Interviewer: How does a binder cover exposed aromatic and aliphatic side chains while also satisfying the lysines and loop backbone around them? That is the problem posed by this site on a four helix bundle protein.

The target sequence is MNLGEKVWQVVNKWNYFSKDTVGKQLVRAADSISANLSEGFGRFHFKENKQFCYYSRGSLYETKTWLQKAHNRGLITNKDYSALQNNIETIAIKLNKYINTIGKK

The starting minibinder is MSEFDKEMEKFLKDLKKKAKGMTIEEAFDEAYDFMKKFAGSDESDFILANFAIAEEILRLFGDEVGDDEFEYLRQRYFERLRRLRRRHQ

This is the structural model for those sequences.
């Protein structure tokens, strides 16, 4: 399942104040992970592709931070927090592997 | 590990076994046929899988082509996949 969609579904349950503060930041960061991957996927040269992979990784770490803030503020359950963090870790492993190998024979 | 991840590992293992008997163009064609089955998958999973496939093809066939030719074939492969995804949206 798309991490951005999972985050949207969690945030969509929050009250207005939480949506308008933490929710905005979390949803934006989570959606940026795939948006930057898609941008890189359309790039001809490895250097450009790699740059967007770096942007995606930055968004992934930002998502991790906002999830921790949301959890600390009681906005997500321990179960949902653990599941989302595991999803982030899976993406991070795959993305870091590609960043470290891109264009190498 | 997801079913997609398991199928991907099997595909790459099989590709490595038969690499000496095929051209790089044939490898990308097989990759496209494999990925067709997952055209409706999660966008990040789809893209990261295709990054992994392209890097494995480079590793297996990179001595057979120049860097410019590989980038051209990779981009052609990615464009076929992007067209396929638009059809599923």
């Amino acid at each position: 399942m798309n991490l951005g969609e999972k985050v949207w579904q969690v945030v969509n349950k929050w009250n207005y104040f939480s949506k308008d503060t933490v929710g905005k930041q979390l949803v934006r960061a989570a959606d940026s992970i795939s948006a930057n991957l898609s941008e890189g996927f359309g790039r001809f040269h490895f250097k450009e592709n790699k740059q967007f992979c770096y942007y995606s990784r930055g968004s992934l770490y930002e998502t991790k931070t906002w999830l921790q803030k949301a959890h600390n503020r009681g906005l997500i359950t321990n179960k949902d927090y653990s599941a989302l963090q595991n999803n982030i870790e899976t993406i991070a492993i795959k993305l870091n592997k590609y960043i470290n190998t891109i264009g190498k024979k | 590990m997801s079913e997609f991840d398991k199928e991907m590992e099997k595909f790459l293992k099989d590709l490595k076994k038969k690499a000496k008997g095929m051209t790089i163009e044939e490898a990308f064609d097989e990759a496209y046929d494999f990925m067709k089955k997952f055209a409706g998958s999660d966008e990040s999973d789809f893209i990261l899988a295709n990054f992994a496939i392209a890097e494995e093809i480079l590793r297996l066939f990179g001595d057979e082509v120049g860097d410019d030719e590989f980038e051209y074939l990779r981009q052609r492969y990615f464009e076929r996949l992007r067209r396929l995804r638009r059809r599923h949206q």

Designer: Every structure and outcome here is computed by a predictive model, not measured.

Interviewer: Round one makes the binder mutation p.Phe51Gln, in helix 3. The phenylalanine lies against target Phe41, Asn49, Cys53 and Tyr98. Suppose I claim the variant binds better. Do you agree?

Designer: I disagree; it is predicted to bind far worse. No reliable pose emerges, perhaps because a polar amide suits this largely hydrophobic patch poorly.

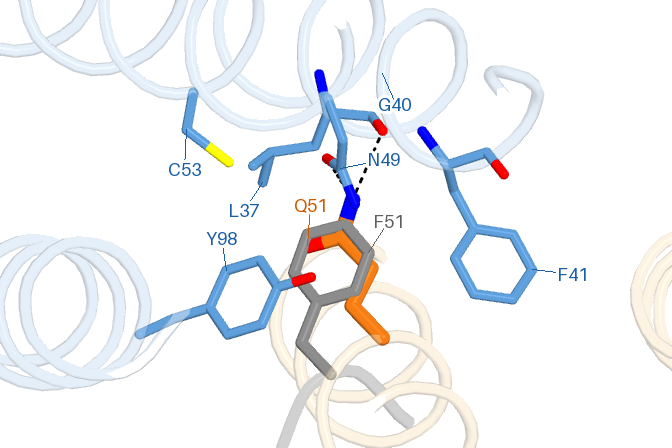
Binder p.Phe51Gln, with the old side chain gray, the new one orange, and target residues including Phe41, Cys53 and Tyr98 blue. Each close-up shows one of several predicted models, with close polar atoms joined by dashes; the text goes by what most predictions agree on, which may be fewer bonds.

Interviewer: Binder Ile47, also in helix 3, touches target Leu37, Ser38 and Phe41. What affinity change is expected from p.Ile47Leu?

Designer: A large decrease. Leucine reaches the same residues, but binder Phe51 loses target Asn49 and Cys53. Moving the side chain's branch may disturb the neighboring fit.

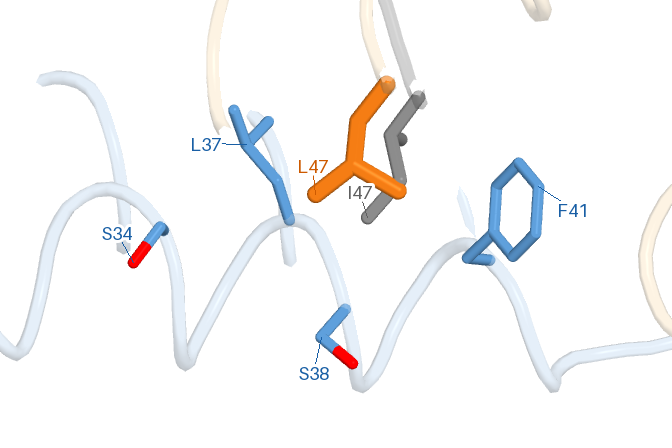
Binder p.Ile47Leu beside target Leu37, Ser38 and Phe41.

Interviewer: In helix 4, binder Glu71 rests on target Phe44 and Phe46, hydrogen bonding to His45 and the Phe46 backbone. Does p.Glu71Tyr tighten or loosen binding?

Designer: It loosens it, going by the prediction. Tyrosine keeps only target Phe44, and its ring probably cannot repay the lost hydrogen bonds.

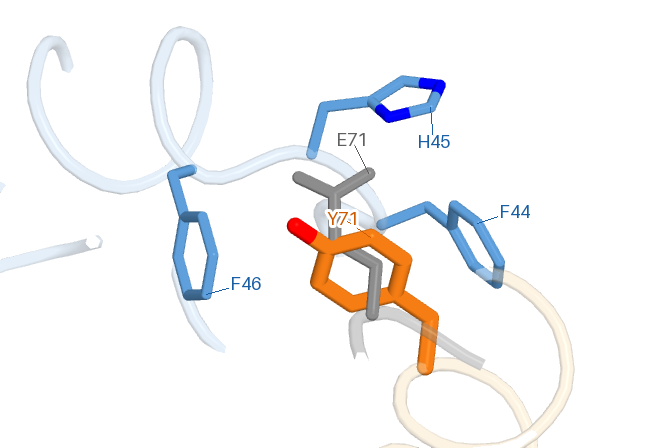
Binder p.Glu71Tyr with target Phe44, His45 and Phe46.

Interviewer: Next come p.Asp5Thr, p.Glu55Met and p.Tyr72Phe together. Binder Asp5, in helix 1, pairs with target Lys94; Glu55, in helix 3, meets target Tyr98, Ile102 and Gly103; Tyr72 grazes target Phe44. What happens to binding?

Designer: Predicted binding weakens sharply, with no dependable pose. Removing the salt bridge might contribute, but the mutations cannot be judged separately.

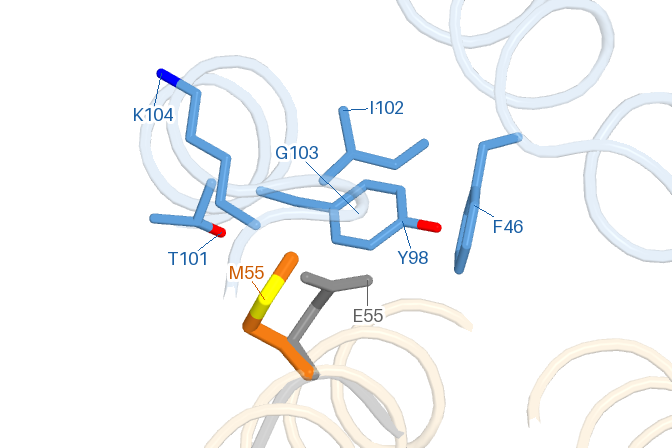
Binder p.Glu55Met, overlaid on the earlier pose, near target Tyr98 and Ile102.

Interviewer: Back to binder Phe51, against target Phe41, Asn49, Cys53 and Tyr98. Would you agree that p.Phe51Met improves binding?

Designer: No, modelled binding is far worse. Methionine retains only target Tyr98, suggesting that shape matters here as well as hydrophobicity.

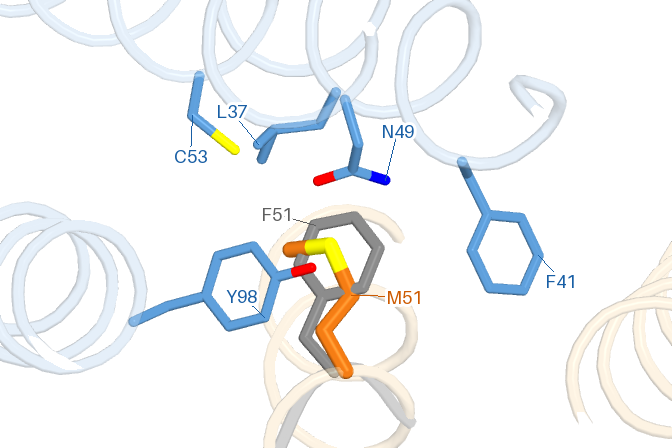
Binder p.Phe51Met among target Phe41, Cys53 and Tyr98.

Interviewer: Binder Arg74, in helix 4, leans on target Phe46 and hydrogen bonds to Asn49 and the backbones of Arg43 and Phe44. How should p.Arg74Trp change affinity?

Designer: A large decrease is predicted, and the binder's placement becomes uncertain. A rigid indole presumably cannot reproduce arginine's spread of hydrogen bond donors.

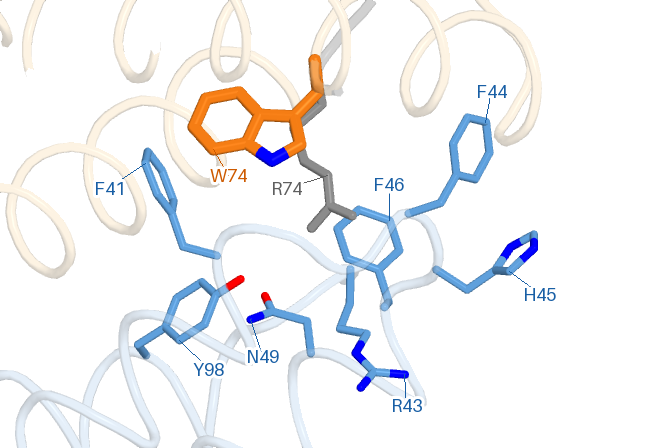
Binder p.Arg74Trp, overlaid on the earlier pose, near target Phe44, Phe46 and Asn49.

Interviewer: Binder Glu55 contacts target Tyr98 and Ile102 and hydrogen bonds to the Gly103 backbone. Is binding tighter or looser with p.Glu55Ala?

Designer: Tighter, in the prediction, so this becomes the working design. Alanine touches target Thr101, while binder Asp45 picks up target Met1. A small, helix-favoring side chain may sit more comfortably here than a long, charged one.

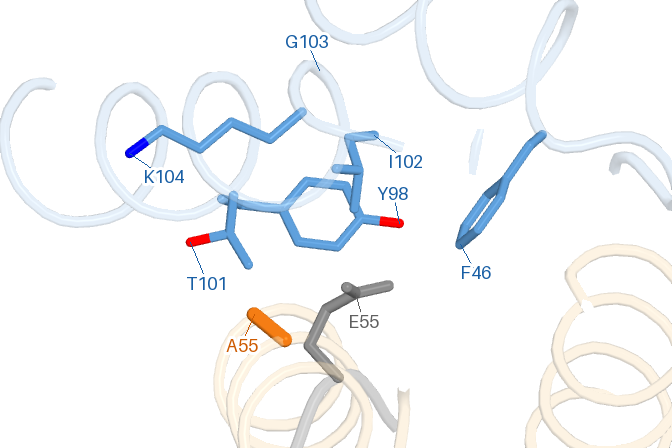
Binder p.Glu55Ala with target Tyr98, Thr101 and Ile102.

Interviewer: What do p.Asp45Tyr, p.Phe46Trp and p.Gln75Leu do together? Binder Asp45 holds target Met1, the binder's own Phe46 brushes target Phe41, and Gln75 touches target Phe44.

Designer: They greatly weaken predicted binding, and the pose moves. The tyrosine meets target Thr90, Ile91 and Lys94, the tryptophan finds no lasting partner, and the leucine meets target Gly42 and Phe44. Added bulk may displace helix 3, though no mutation is isolated.

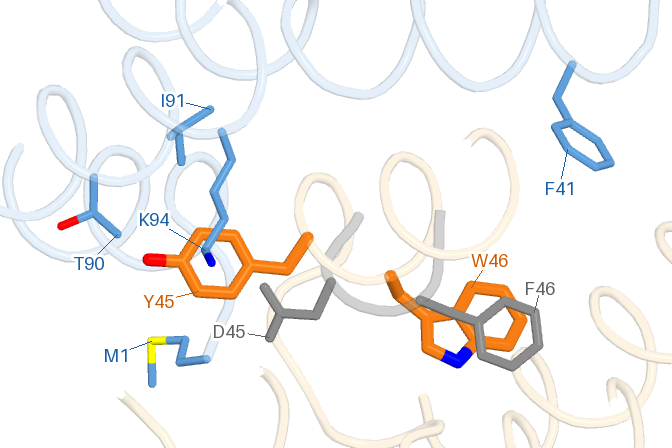
Binder p.Asp45Tyr and p.Phe46Trp with target Met1, Phe41 and Lys94.

Interviewer: Binder Leu48 contacts target Leu37, Ile91 and Lys94, while binder Arg74 and Arg82 hydrogen bond to the backbones of target Phe44 and Phe41, respectively. I claim p.Leu48Phe, p.Arg74Asn and p.Arg82Met together bind better. Agreed?

Designer: No, the prediction is far worse, without a trustworthy pose. Crowding or lost backbone bonds could be responsible.

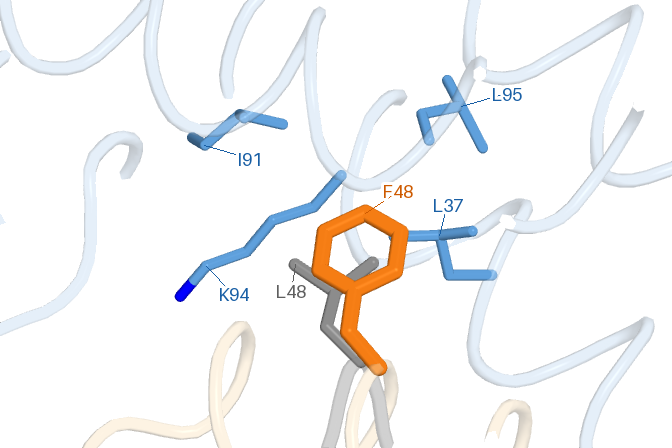
Binder p.Leu48Phe near target Leu37, Ile91 and Lys94.

Interviewer: In the working design, Phe51 touches target Cys53 and Tyr98. What affinity change is expected from p.Phe51Gln in this setting?

Designer: Again a large decrease. The binder shifts, and glutamine reaches target Asn49, Cys53 and Ile102, where burying its amide is probably costly.

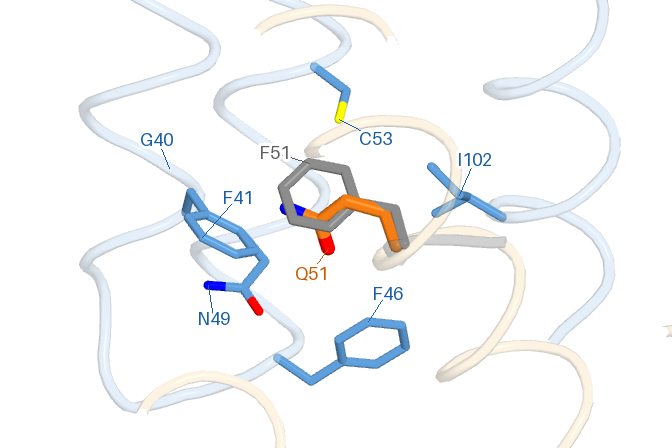
Binder p.Phe51Gln near target Asn49, Cys53 and Ile102, with the old binder overlaid on the new pose.

Interviewer: Binder Phe78, in helix 4, sits against target Phe41. Does p.Phe78Trp tighten or loosen binding?

Designer: It loosens it, as modelled. Tryptophan keeps that contact, but the pose changes and binder Asp45 releases target Met1. The larger ring may need too much room.

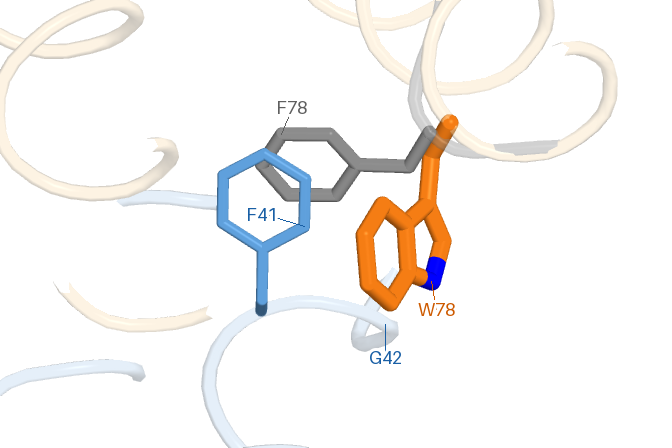
Binder p.Phe78Trp near target Phe41 and Gly42, with the old binder overlaid on the new pose.

Interviewer: Binder loop residue Asp42 skims target Met1 and Asn2, Glu71 engages target His45 and Phe46, and Gln75 touches target Phe44. What does combining p.Asp42Phe, p.Glu71Ile and p.Gln75Leu do?

Designer: It weakens computed binding severely. On the target, the phenylalanine finds Met1, Asn2 and Glu5, the isoleucine Phe44 and Phe46, and the leucine Gly42 and Phe44. Losing glutamate's hydrogen bond to the backbone is one possible cause.

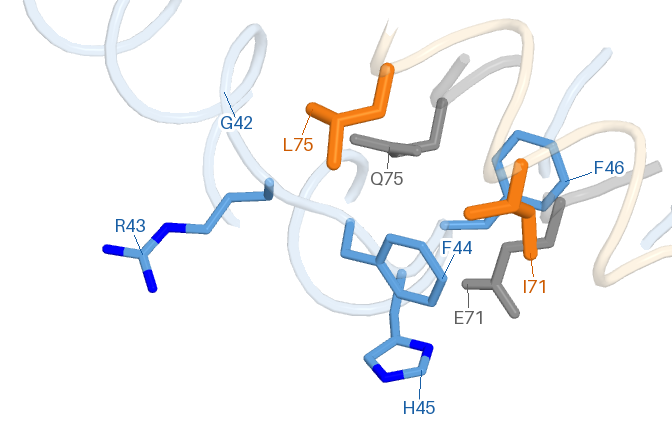
Binder p.Glu71Ile and p.Gln75Leu along the target from Gly42 to Phe46.

Interviewer: Binder Glu71 touches target His45 and Phe46, bonding to the latter's backbone. Say p.Glu71Asp makes a better binder. Agree or disagree?

Designer: Disagree; it is predicted to bind worse. Aspartate hardly reaches target Phe46, so it seems too short in this pose.

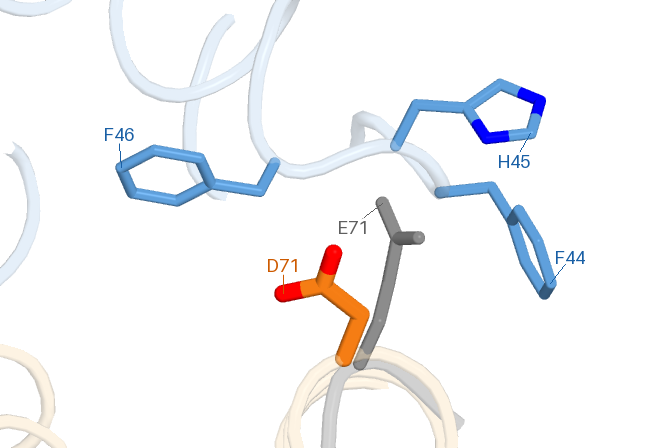
Binder p.Glu71Asp beside target Phe44, His45 and Phe46.

Interviewer: With binder Phe78 against target Phe41, what is the expected affinity change for p.Phe78Leu?

Designer: A large decrease. Leucine still meets target Phe41, but binder Leu81 no longer does. A flat phenyl ring may fit that partner better.

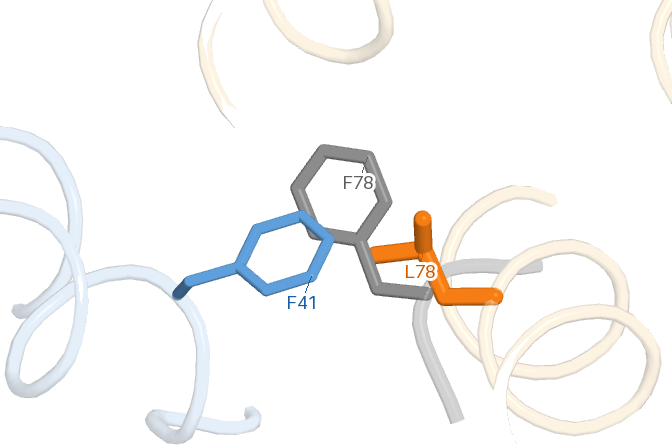
Binder p.Phe78Leu beside target Phe41.

Interviewer: Now take p.Asn50Ala, p.Leu58Lys and p.Glu71Asp. In helix 3, binder Asn50 grazes target Phe41 and Leu58 touches target Lys105; binder Glu71 still holds target His45 and Phe46. Tightened or loosened?

Designer: Tightened, by prediction, and all three enter the working design. The lysine lies along target Thr101 and Ile102, hydrogen bonding to the Ile102 backbone. The alanine only brushes target Phe41, and the aspartate contacts target Phe46. Since p.Glu71Asp alone is unfavorable, the gain probably depends on one or both companions.

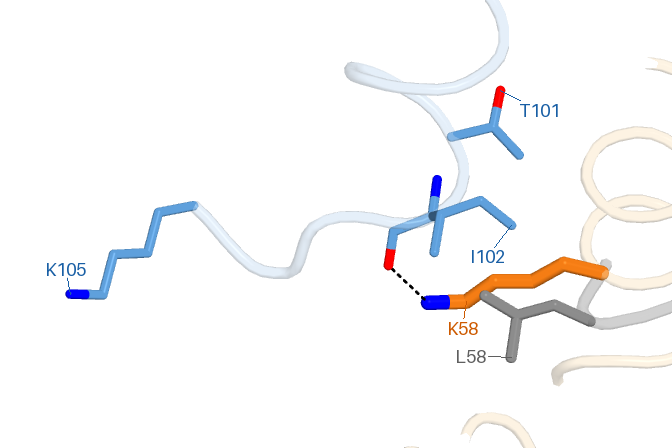
Binder p.Leu58Lys with target Thr101, Ile102 and Lys105.

Interviewer: Binder Phe51 now rests on target Cys53, Leu95 and Tyr98. What does p.Phe51Ile do to binding?

Designer: It strengthens predicted binding and is kept. The binder shifts, bringing isoleucine against target Asn49, Cys53 and Ile102, while binder Asp5 and Met8 gain target Tyr98. A compact, branched hydrophobe may allow a fit that polar glutamine and flexible methionine do not, although those appear only in earlier backgrounds.

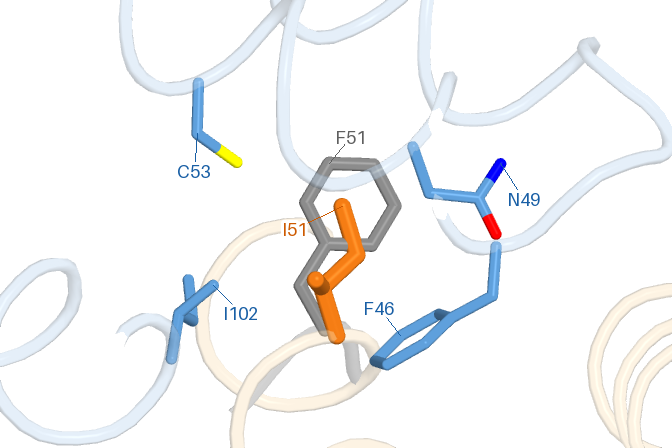
Binder p.Phe51Ile near target Asn49, Cys53 and Ile102, with the old binder overlaid on the new pose.

Interviewer: In this pose, binder Phe78 touches target Phe41 and Asn49. Would you agree that p.Phe78Trp binds better here?

Designer: No, it is predicted to be far worse. Tryptophan keeps only target Phe41, and binder Ile51 loses target Cys53, again suggesting too much bulk.

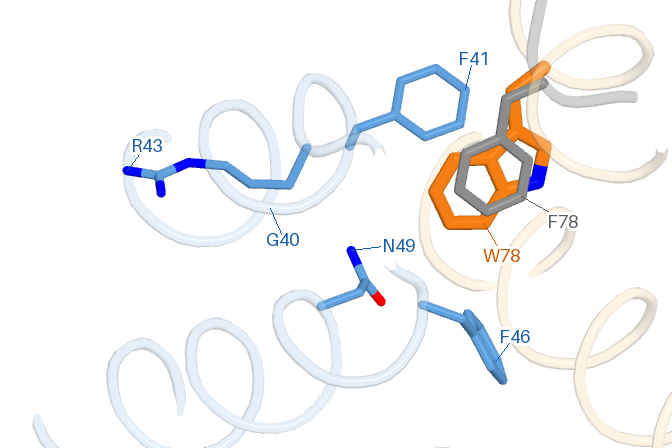
Binder p.Phe78Trp with target Phe41, Phe46 and Asn49.

Interviewer: Which design comes out best overall?

Designer: The one carrying p.Asn50Ala, p.Phe51Ile, p.Glu55Ala, p.Leu58Lys and p.Glu71Asp. It is predicted to bind far better than the start, with a confidently modelled interface.

Its sequence is MSEFDKEMEKFLKDLKKKAKGMTIEEAFDEAYDFMKKFAGSDESDFILAAIAIAAEIKRLFGDEVGDDEFDYLRQRYFERLRRLRRRHQ

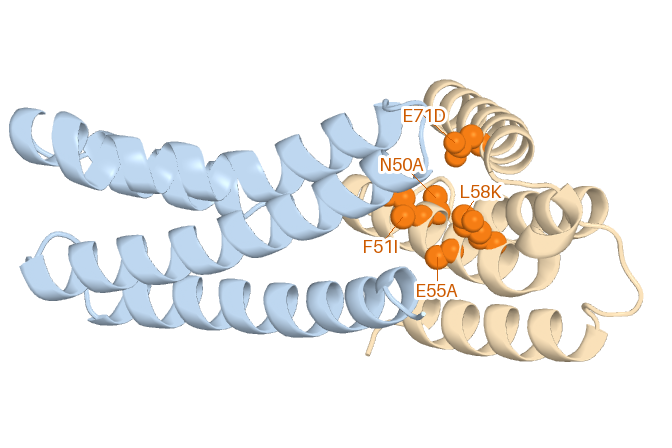
The final complex, with the target pale blue, the binder pale orange and the changed side chains as orange spheres.

Interviewer: So what does this target want from a binder?

Designer: The predictions favor a closely fitted, nonpolar face on helix 3. That means binder Ile47 against target Leu37 and Phe41, Leu48 against target Leu37, Leu95 and Tyr98, and Ile51 against target Cys53 and Ile102. A small Ala55 fits beside target Phe46, where binder Lys58 also ends up. On helix 4, they favor phenylalanine at 78, facing target Phe41.

Around that core, they favor polar partners. Binder Asp71, Arg74 and Arg82 hydrogen bond to the backbones of target Phe46, Phe44 and Phe41, respectively, while binder Asp5 and Asp45 form salt bridges with target Lys94.

On the binder, they disfavor glutamine or methionine at 51, leucine at 47 or 78, tryptophan at 74 or 78, and tyrosine at 71. Even aspartate at 71 is favored only in combination, so each substitution needs judging alongside its neighbors and in its own pose.